The site on this target, a winged helix-turn-helix domain-containing protein from Snodgrassella, poses a mixed chemical problem. Arginines, small polar groups and nonpolar side chains lie side by side across helices, strands and a loop, and a binder must cover them without stranding charges away from water. The starting design is an 86-residue minibinder that meets the site with its first two helices.

Target sequence: MPGTSYATQRSFILQRLREHPHSTLELRALGICSPAPRINELRNQGYVIETTRRHEYDSAGVVHSIAVYTLLTNTHKQND

Starting binder: MSDDEVIDFIDERAYNAKMYLKKKDPKLYRKFKRLVKNFEKNVVKYLKSKKKRRILRKYYRKIRRVSKKNIEKIVELLIELFKELQ

Structure prediction before any mutation:
Amino acid sequence: MPGTSYATQRSFILQRLREHPHSTLELRALGICSPAPRINELRNQGYVIETTRRHEYDSAGVVHSIAVYTLLTNTHKQND
Amino acid sequence: MSDDEVIDFIDERAYNAKMYLKKKDPKLYRKFKRLVKNFEKNVVKYLKSKKKRRILRKYYRKIRRVSKKNIEKIVELLIELFKELQ
């Protein structure tokens, strides 16, 4: 989301991940230009977010390894 | 390799390099942090440019050949990339 703070982007990502897992592609399409750094920041804040890989073929037959992020719902670690 | 995968790769390497520099070289860290922020701010615009996409892929190929442990070389290549995009 151009013109928004990193904090606003992190809050948006959390909102989305509470609904269901999202890939980097999905998050970028929703306006988060650089999802991976925001995920790393959320992890540093104590959120437990799992990364898995999904492999997809595009229309040219090329395989892509796509990161998918899952928020673990009962595992917010307190890092004061 | 899609444009999104190239950006995700660069983002991950830049974040790792930034965290390394924060500990090891705070002066370079401040400069590098500004370069990363500028890259993230402009990356969507860069993807609309054939020339900028070509630069992104050139550095993707260079950086992926470097061991993840050789963070100093990765920092060097990322700084070159960010300056060339400007």

All structures and changes in binding here are computed, with no laboratory measurement behind them. Each design is made from, and compared with, the best so far, called the parent. Replacements are always in the binder.

Q: Binder Ile7 rests against target Arg28, and Asp11 hydrogen-bonds to target Ser34 and touches Pro37. What do I7L and D11E do?

A: Predicted binding is reduced, so the parent stays. Leu7 still meets Arg28, and the longer Glu11 keeps the old contacts while adding a salt bridge to that arginine. The contacts do not explain the loss.

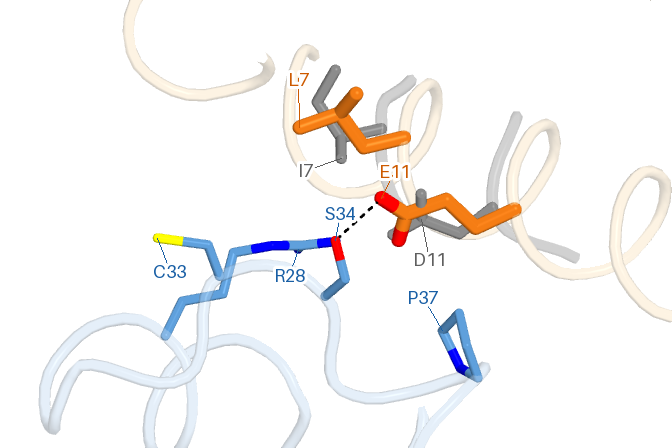
D11E and I7L near target Arg28, Ser34 and Pro37, with old side chains gray, new ones orange and target residues blue. These views use one predicted model apiece and draw its polar contacts as dashes; only those that persist from model to model count as bonds in the text.

Q: Binder Tyr15 lies on target Pro37 and Asn40 and hydrogen-bonds to Asn44. What if Y15F is combined with D11G, which removes the side chain bonded to target Ser34?

A: Predicted affinity is much lower, and the complex cannot be modelled reliably. Both replacements delete hydrogen-bonding groups, and glycine may also loosen the helix.

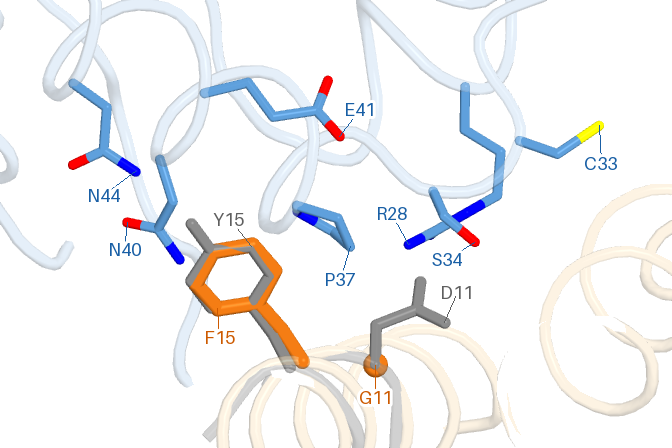
Y15F and D11G beside target Ser34, Pro37, Asn40 and Asn44.

Q: Binder Glu5 hydrogen-bonds to target His64 and the backbone of Ser65, while Asp11 bonds to Ser34. How does E5K with D11N fare?

A: It is expected to be a far weaker binder, with no dependable pose. Removing two acids and adding a lysine may suit this arginine-bearing surface poorly.

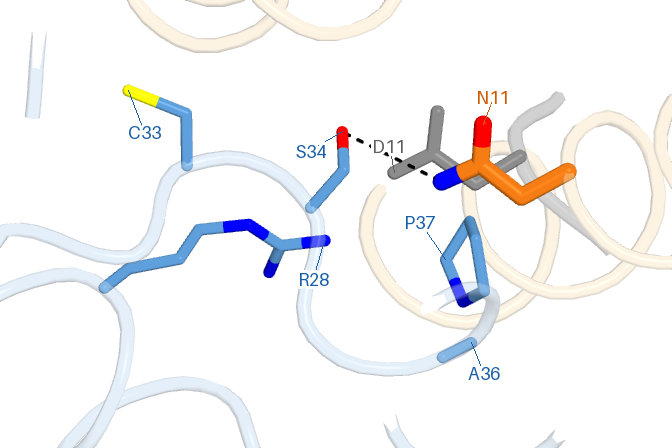
D11N with target Arg28, Ser34 and Pro37.

Q: What about E5N and Y15S, shortening the binder residues that reach target His64 and the Pro37, Asn40 and Asn44 patch?

A: Predicted binding is sharply reduced, and the binder's placement is uncertain. Serine probably cannot cover the surface that the tyrosine ring does, though Asn5 may share the blame.

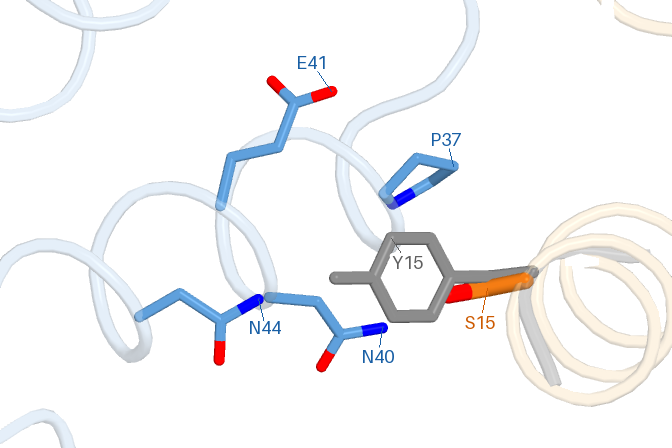
Y15S, laid onto the parent's pose, by target Pro37, Asn40 and Asn44.

Q: Binder Glu5 bonds to target His64 and Ser65, and Val44 on the second helix touches target Cys33. What follows from E5L and V44K?

A: Predicted binding is improved, and this design becomes the parent. Leu5 nestles against target Leu25, His64 and Ile66, while Lys44 still touches Cys33. Binder Glu12 gains a salt bridge to target Arg53, and Asp8 loses its own to Arg28. Burying leucine in a largely nonpolar patch plausibly outweighs the lost hydrogen bonds, although the replacements are not tested separately.

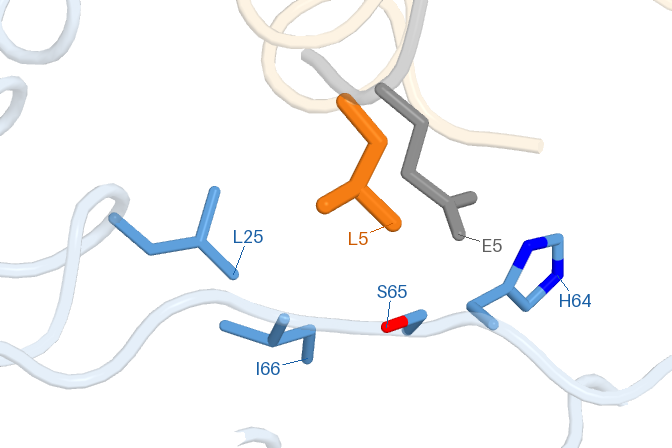
E5L among target Leu25, His64, Ser65 and Ile66.

Q: Binder Glu40 hydrogen-bonds to target Tyr6, pairs with Arg38 and touches Ser34 and Pro37. Tyr15 contacts target Asn40 and Asn44. What do Y15D and E40Y bring?

A: The pair is predicted to diminish binding greatly, leaving no trustworthy pose. Tyrosine cannot supply the charge that pairs with Arg38, and aspartate offers little covering surface; either could be responsible.

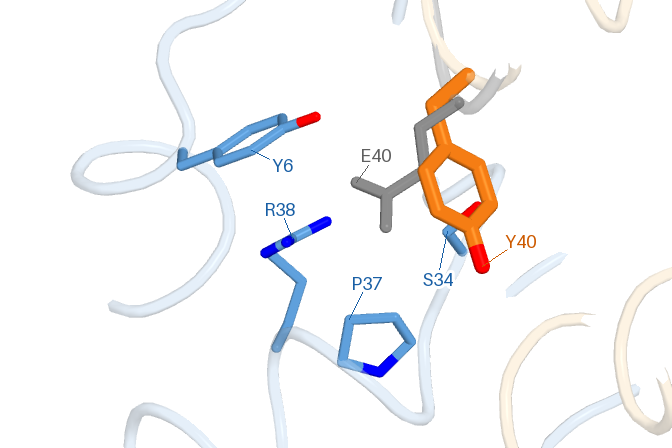
E40Y, laid onto the parent's pose, near target Tyr6, Ser34, Pro37 and Arg38.

Q: E40Q keeps the shape of the binder's partner for target Tyr6 and Arg38 but drops its charge. What happens alongside L47Y, at a residue that grazes target Arg28?

A: Predicted affinity is again much lower, with no reliable model of the complex. Both designs lacking Glu40 suggest that its charge matters, but the bulky Tyr47 could also interfere.

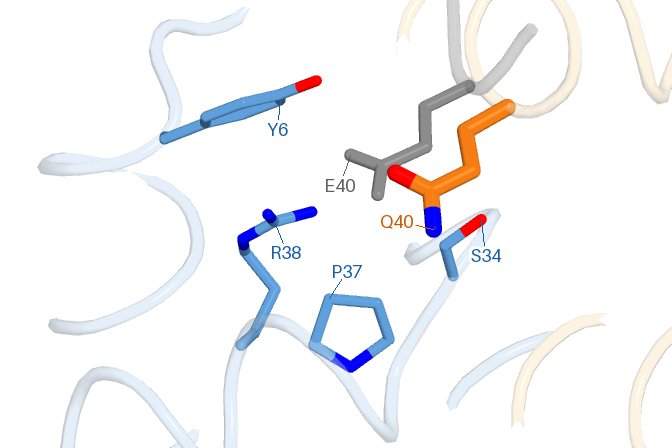
E40Q facing target Tyr6, Ser34, Pro37 and Arg38.

Q: Binder Leu5 sits against target Leu25, His64 and Ile66, and Ile7 against Arg28. What is the effect of L5E with I7L?

A: This is expected to be a weaker binder. The pose shifts, and Glu5 recovers its hydrogen bonds but leaves Leu25 and Ile66. Leu7 stays on Arg28. Binder Asp8 and Asp11 gain salt bridges to Arg28, while Glu12 loses target Arg53. The lost nonpolar contact is a plausible cause, though I7L also features in an earlier decline.

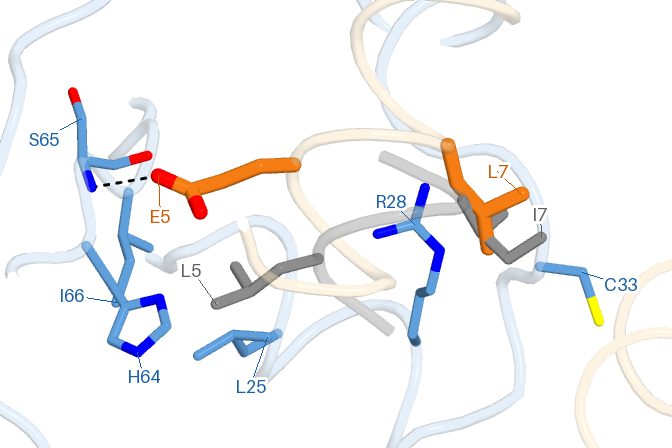
L5E and I7L with target Leu25, Arg28, His64 and Ile66.

Q: Binder Val43 only brushes target Arg28 and Ser34, and Leu47 brushes Arg28. Do V43I and L47I make a difference?

A: Predicted binding is essentially unchanged, and the parent is kept. Ile43 reaches target Cys33, while Ile47 remains marginal. These peripheral positions seem to tolerate similar nonpolar side chains.

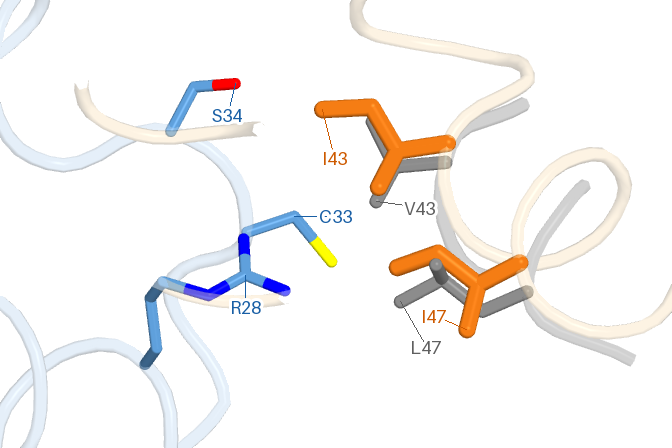
V43I and L47I near target Arg28, Cys33 and Ser34.

Q: Binder Asp4 forms a salt bridge with target Arg28, and Lys44 leans on Cys33. Where do D4S and K44A lead?

A: Predicted affinity is far lower. Ser4 hydrogen-bonds to Arg28 and binder Asp8 takes over the salt bridge, but Ala44 has no lasting contact. Uncovering Cys33 may contribute, as may the lost charge at position 4.

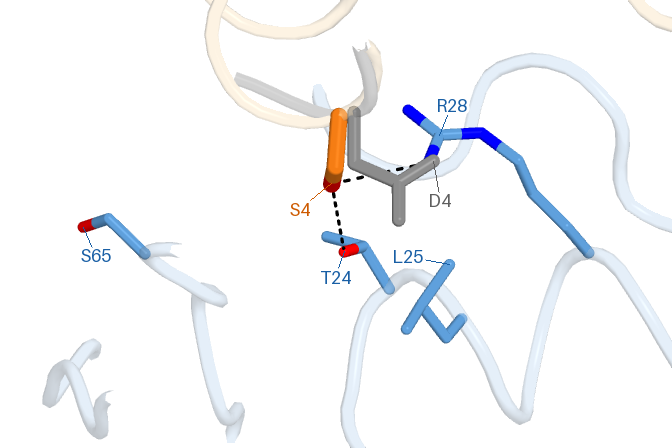
D4S, with the old binder laid onto the new pose, near target Thr24, Leu25 and Arg28.

Q: Binder Tyr15 contacts target Asn40 and Asn44, and Lys44 touches Cys33. How do Y15E and K44R compare?

A: Predicted binding is reduced. Glu15 touches target Ala36 and Pro37 and hydrogen-bonds to Asn40, but no longer to Asn44. Arg44 keeps Cys33 and adds target Pro2. A flexible acid may cover this patch less well than a ring.

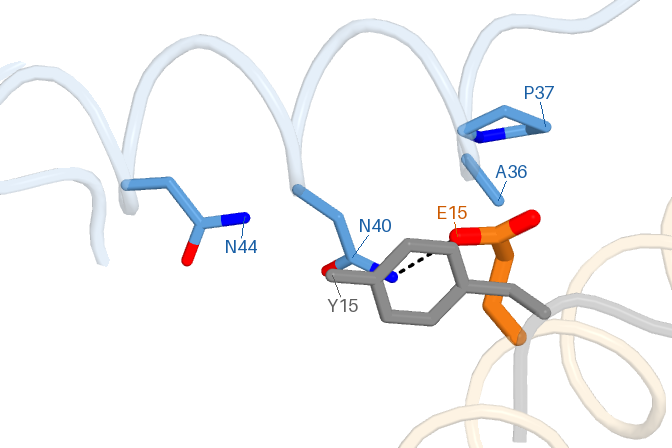
Y15E beside target Ala36, Pro37, Asn40 and Asn44.

Q: Binder Ile7 presses on target Arg28, whereas Lys41 has no persistent target contact. What comes of I7A and K41S?

A: They are predicted to boost binding, and both are carried forward. Ala7 hardly meets Arg28, and Ser41 stays out of contact. Binder Asp8 and Asp11 now pair with Arg28 in place of Asp4, and Tyr15 regains target Pro37. Alanine may give the arginine room to settle between the acids. Those salt bridges also arise with L5E and I7L, however, so they do not guarantee a gain.

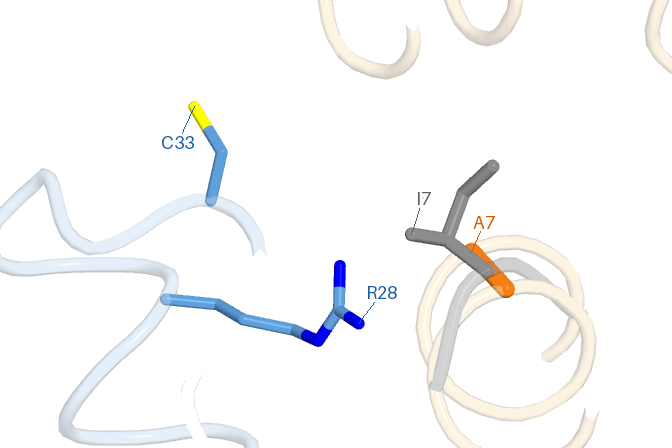
I7A next to target Arg28 and Cys33.

Q: Binder Met1 makes no stable contact, and Tyr15 lies on target Pro37 and Asn40 while bonding to Asn44. What do M1Q and Y15W do?

A: Predicted affinity is higher, making this the new parent. Trp15 gives up the Asn44 bond and spreads across target Pro37, Asn40 and Glu41; Gln1 merely skims Leu25. The broader ring is the likelier contributor, since aromatic faces pack well against proline, but its effect is not isolated.

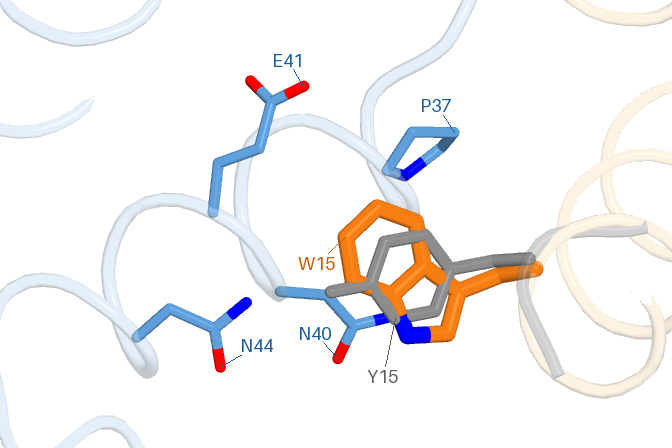
Y15W over target Pro37, Asn40, Glu41 and Asn44.

Q: Binder Asp4 touches target Arg28, and Trp15 covers Pro37, Asn40 and Glu41. What about D4W with W15H?

A: The result is expected to be a much weaker binder, and its pose is unresolved. Histidine offers a smaller, more polar ring, while tryptophan at position 4 removes an acid and may crowd Arg28.

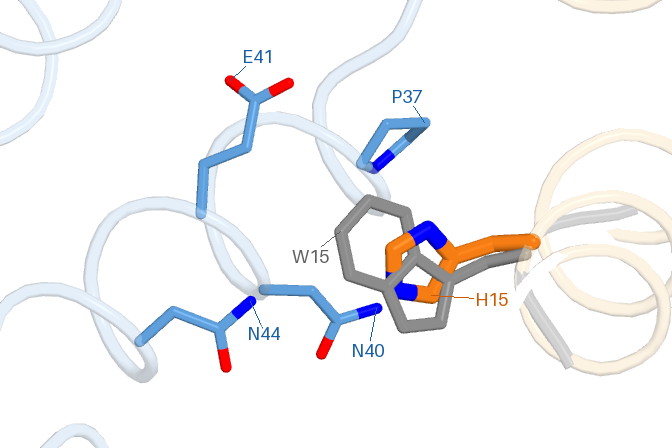
W15H, laid onto the parent's pose, by target Pro37, Asn40 and Glu41.

Q: Binder Ala7 lies just at the edge of target Arg28, and Val43 touches Cys33. How do A7R and V43Y fare?

A: Predicted binding is greatly reduced, and no convincing pose emerges. Arg7 would put positive charge beside Arg28, and Tyr43 may be too large for the space near Cys33.

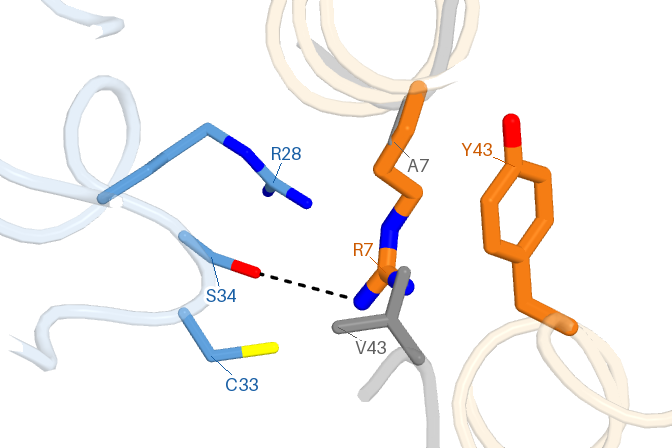
A7R and V43Y around target Arg28, Cys33 and Ser34.

Q: Binder Leu5 contacts target Leu25, His64 and Ile66, while Met19 has no regular partner. What follows from L5E with M19L?

A: Predicted affinity drops steeply. Glu5 hydrogen-bonds to His64 and touches Ile66 but loses Leu25. Leu19 remains off the interface, so the likely cause is putting a charge back into this nonpolar patch.

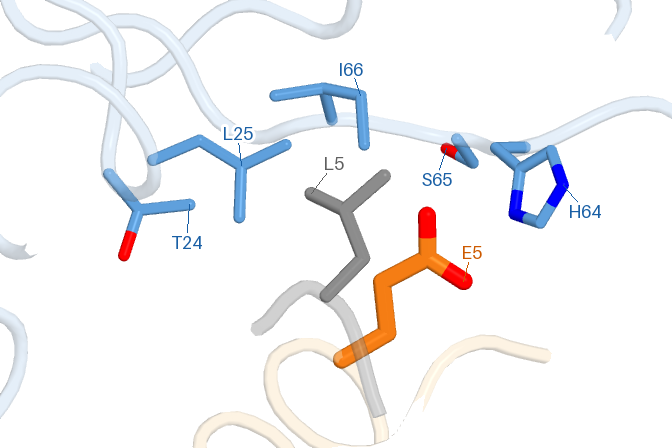
L5E among target Leu25, His64 and Ile66.

Q: Binder Ala7 skirts target Arg28, and Trp15 spans Pro37, Asn40 and Glu41. What do A7Q and W15E produce?

A: They are predicted to diminish binding markedly. Gln7 hydrogen-bonds to target Arg28, Ser34 and the Cys33 backbone, while binder Asp11 loses both Arg28 and Ser34. Glu15 touches Ala36 and Pro37 and bonds to Asn40, and binder Lys68 ends up near the like-charged target Arg53. Glutamine appears to displace Asp11, and losing the ring probably adds to the cost.

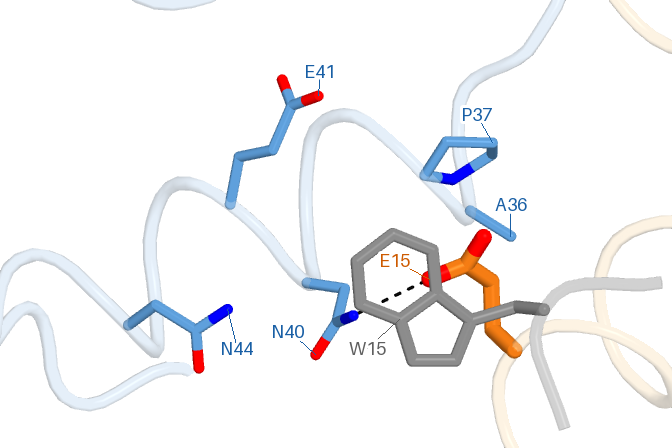
W15E against target Ala36, Pro37, Asn40 and Glu41.

The best design overall carries M1Q, E5L, I7A, Y15W, K41S and V44K. It is expected to be a far stronger binder than the start, and its interface is modelled with confidence.

Final binder: QSDDLVADFIDERAWNAKMYLKKKDPKLYRKFKRLVKNFESNVKKYLKSKKKRRILRKYYRKIRRVSKKNIEKIVELLIELFKELQ

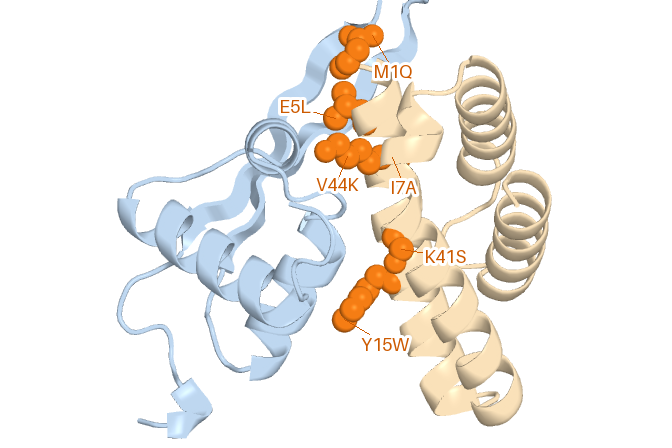
The final complex, with the target pale blue, the binder pale orange and side chains that differ from the start as orange spheres.

For this target, the predictions favor nonpolar contacts flanking a group of acids on the binder's first helix. Position 5 suits leucine, against target Leu25, His64 and Ile66, and position 15 a broad aromatic ring over Pro37, Asn40 and Glu41. Between them, binder Asp8 and Asp11 pair with target Arg28 and bond to Thr24 and Ser34 respectively, with a small residue at position 7 leaving room. Binder Asp4 also touches Arg28, and Glu12 pairs with target Arg53. On the second helix, the models favor Glu40 for target Tyr6 and Arg38, with Val43 and Lys44 covering Cys33.

The predictions disfavor charged or polar residues at position 5, small or acidic ones at 15, long ones at 7, and removal of the acids at 4, 11 and 40. Because replacements come in pairs, each preference is an inference, and extra hydrogen bonds or salt bridges alone are no assurance of better predicted binding.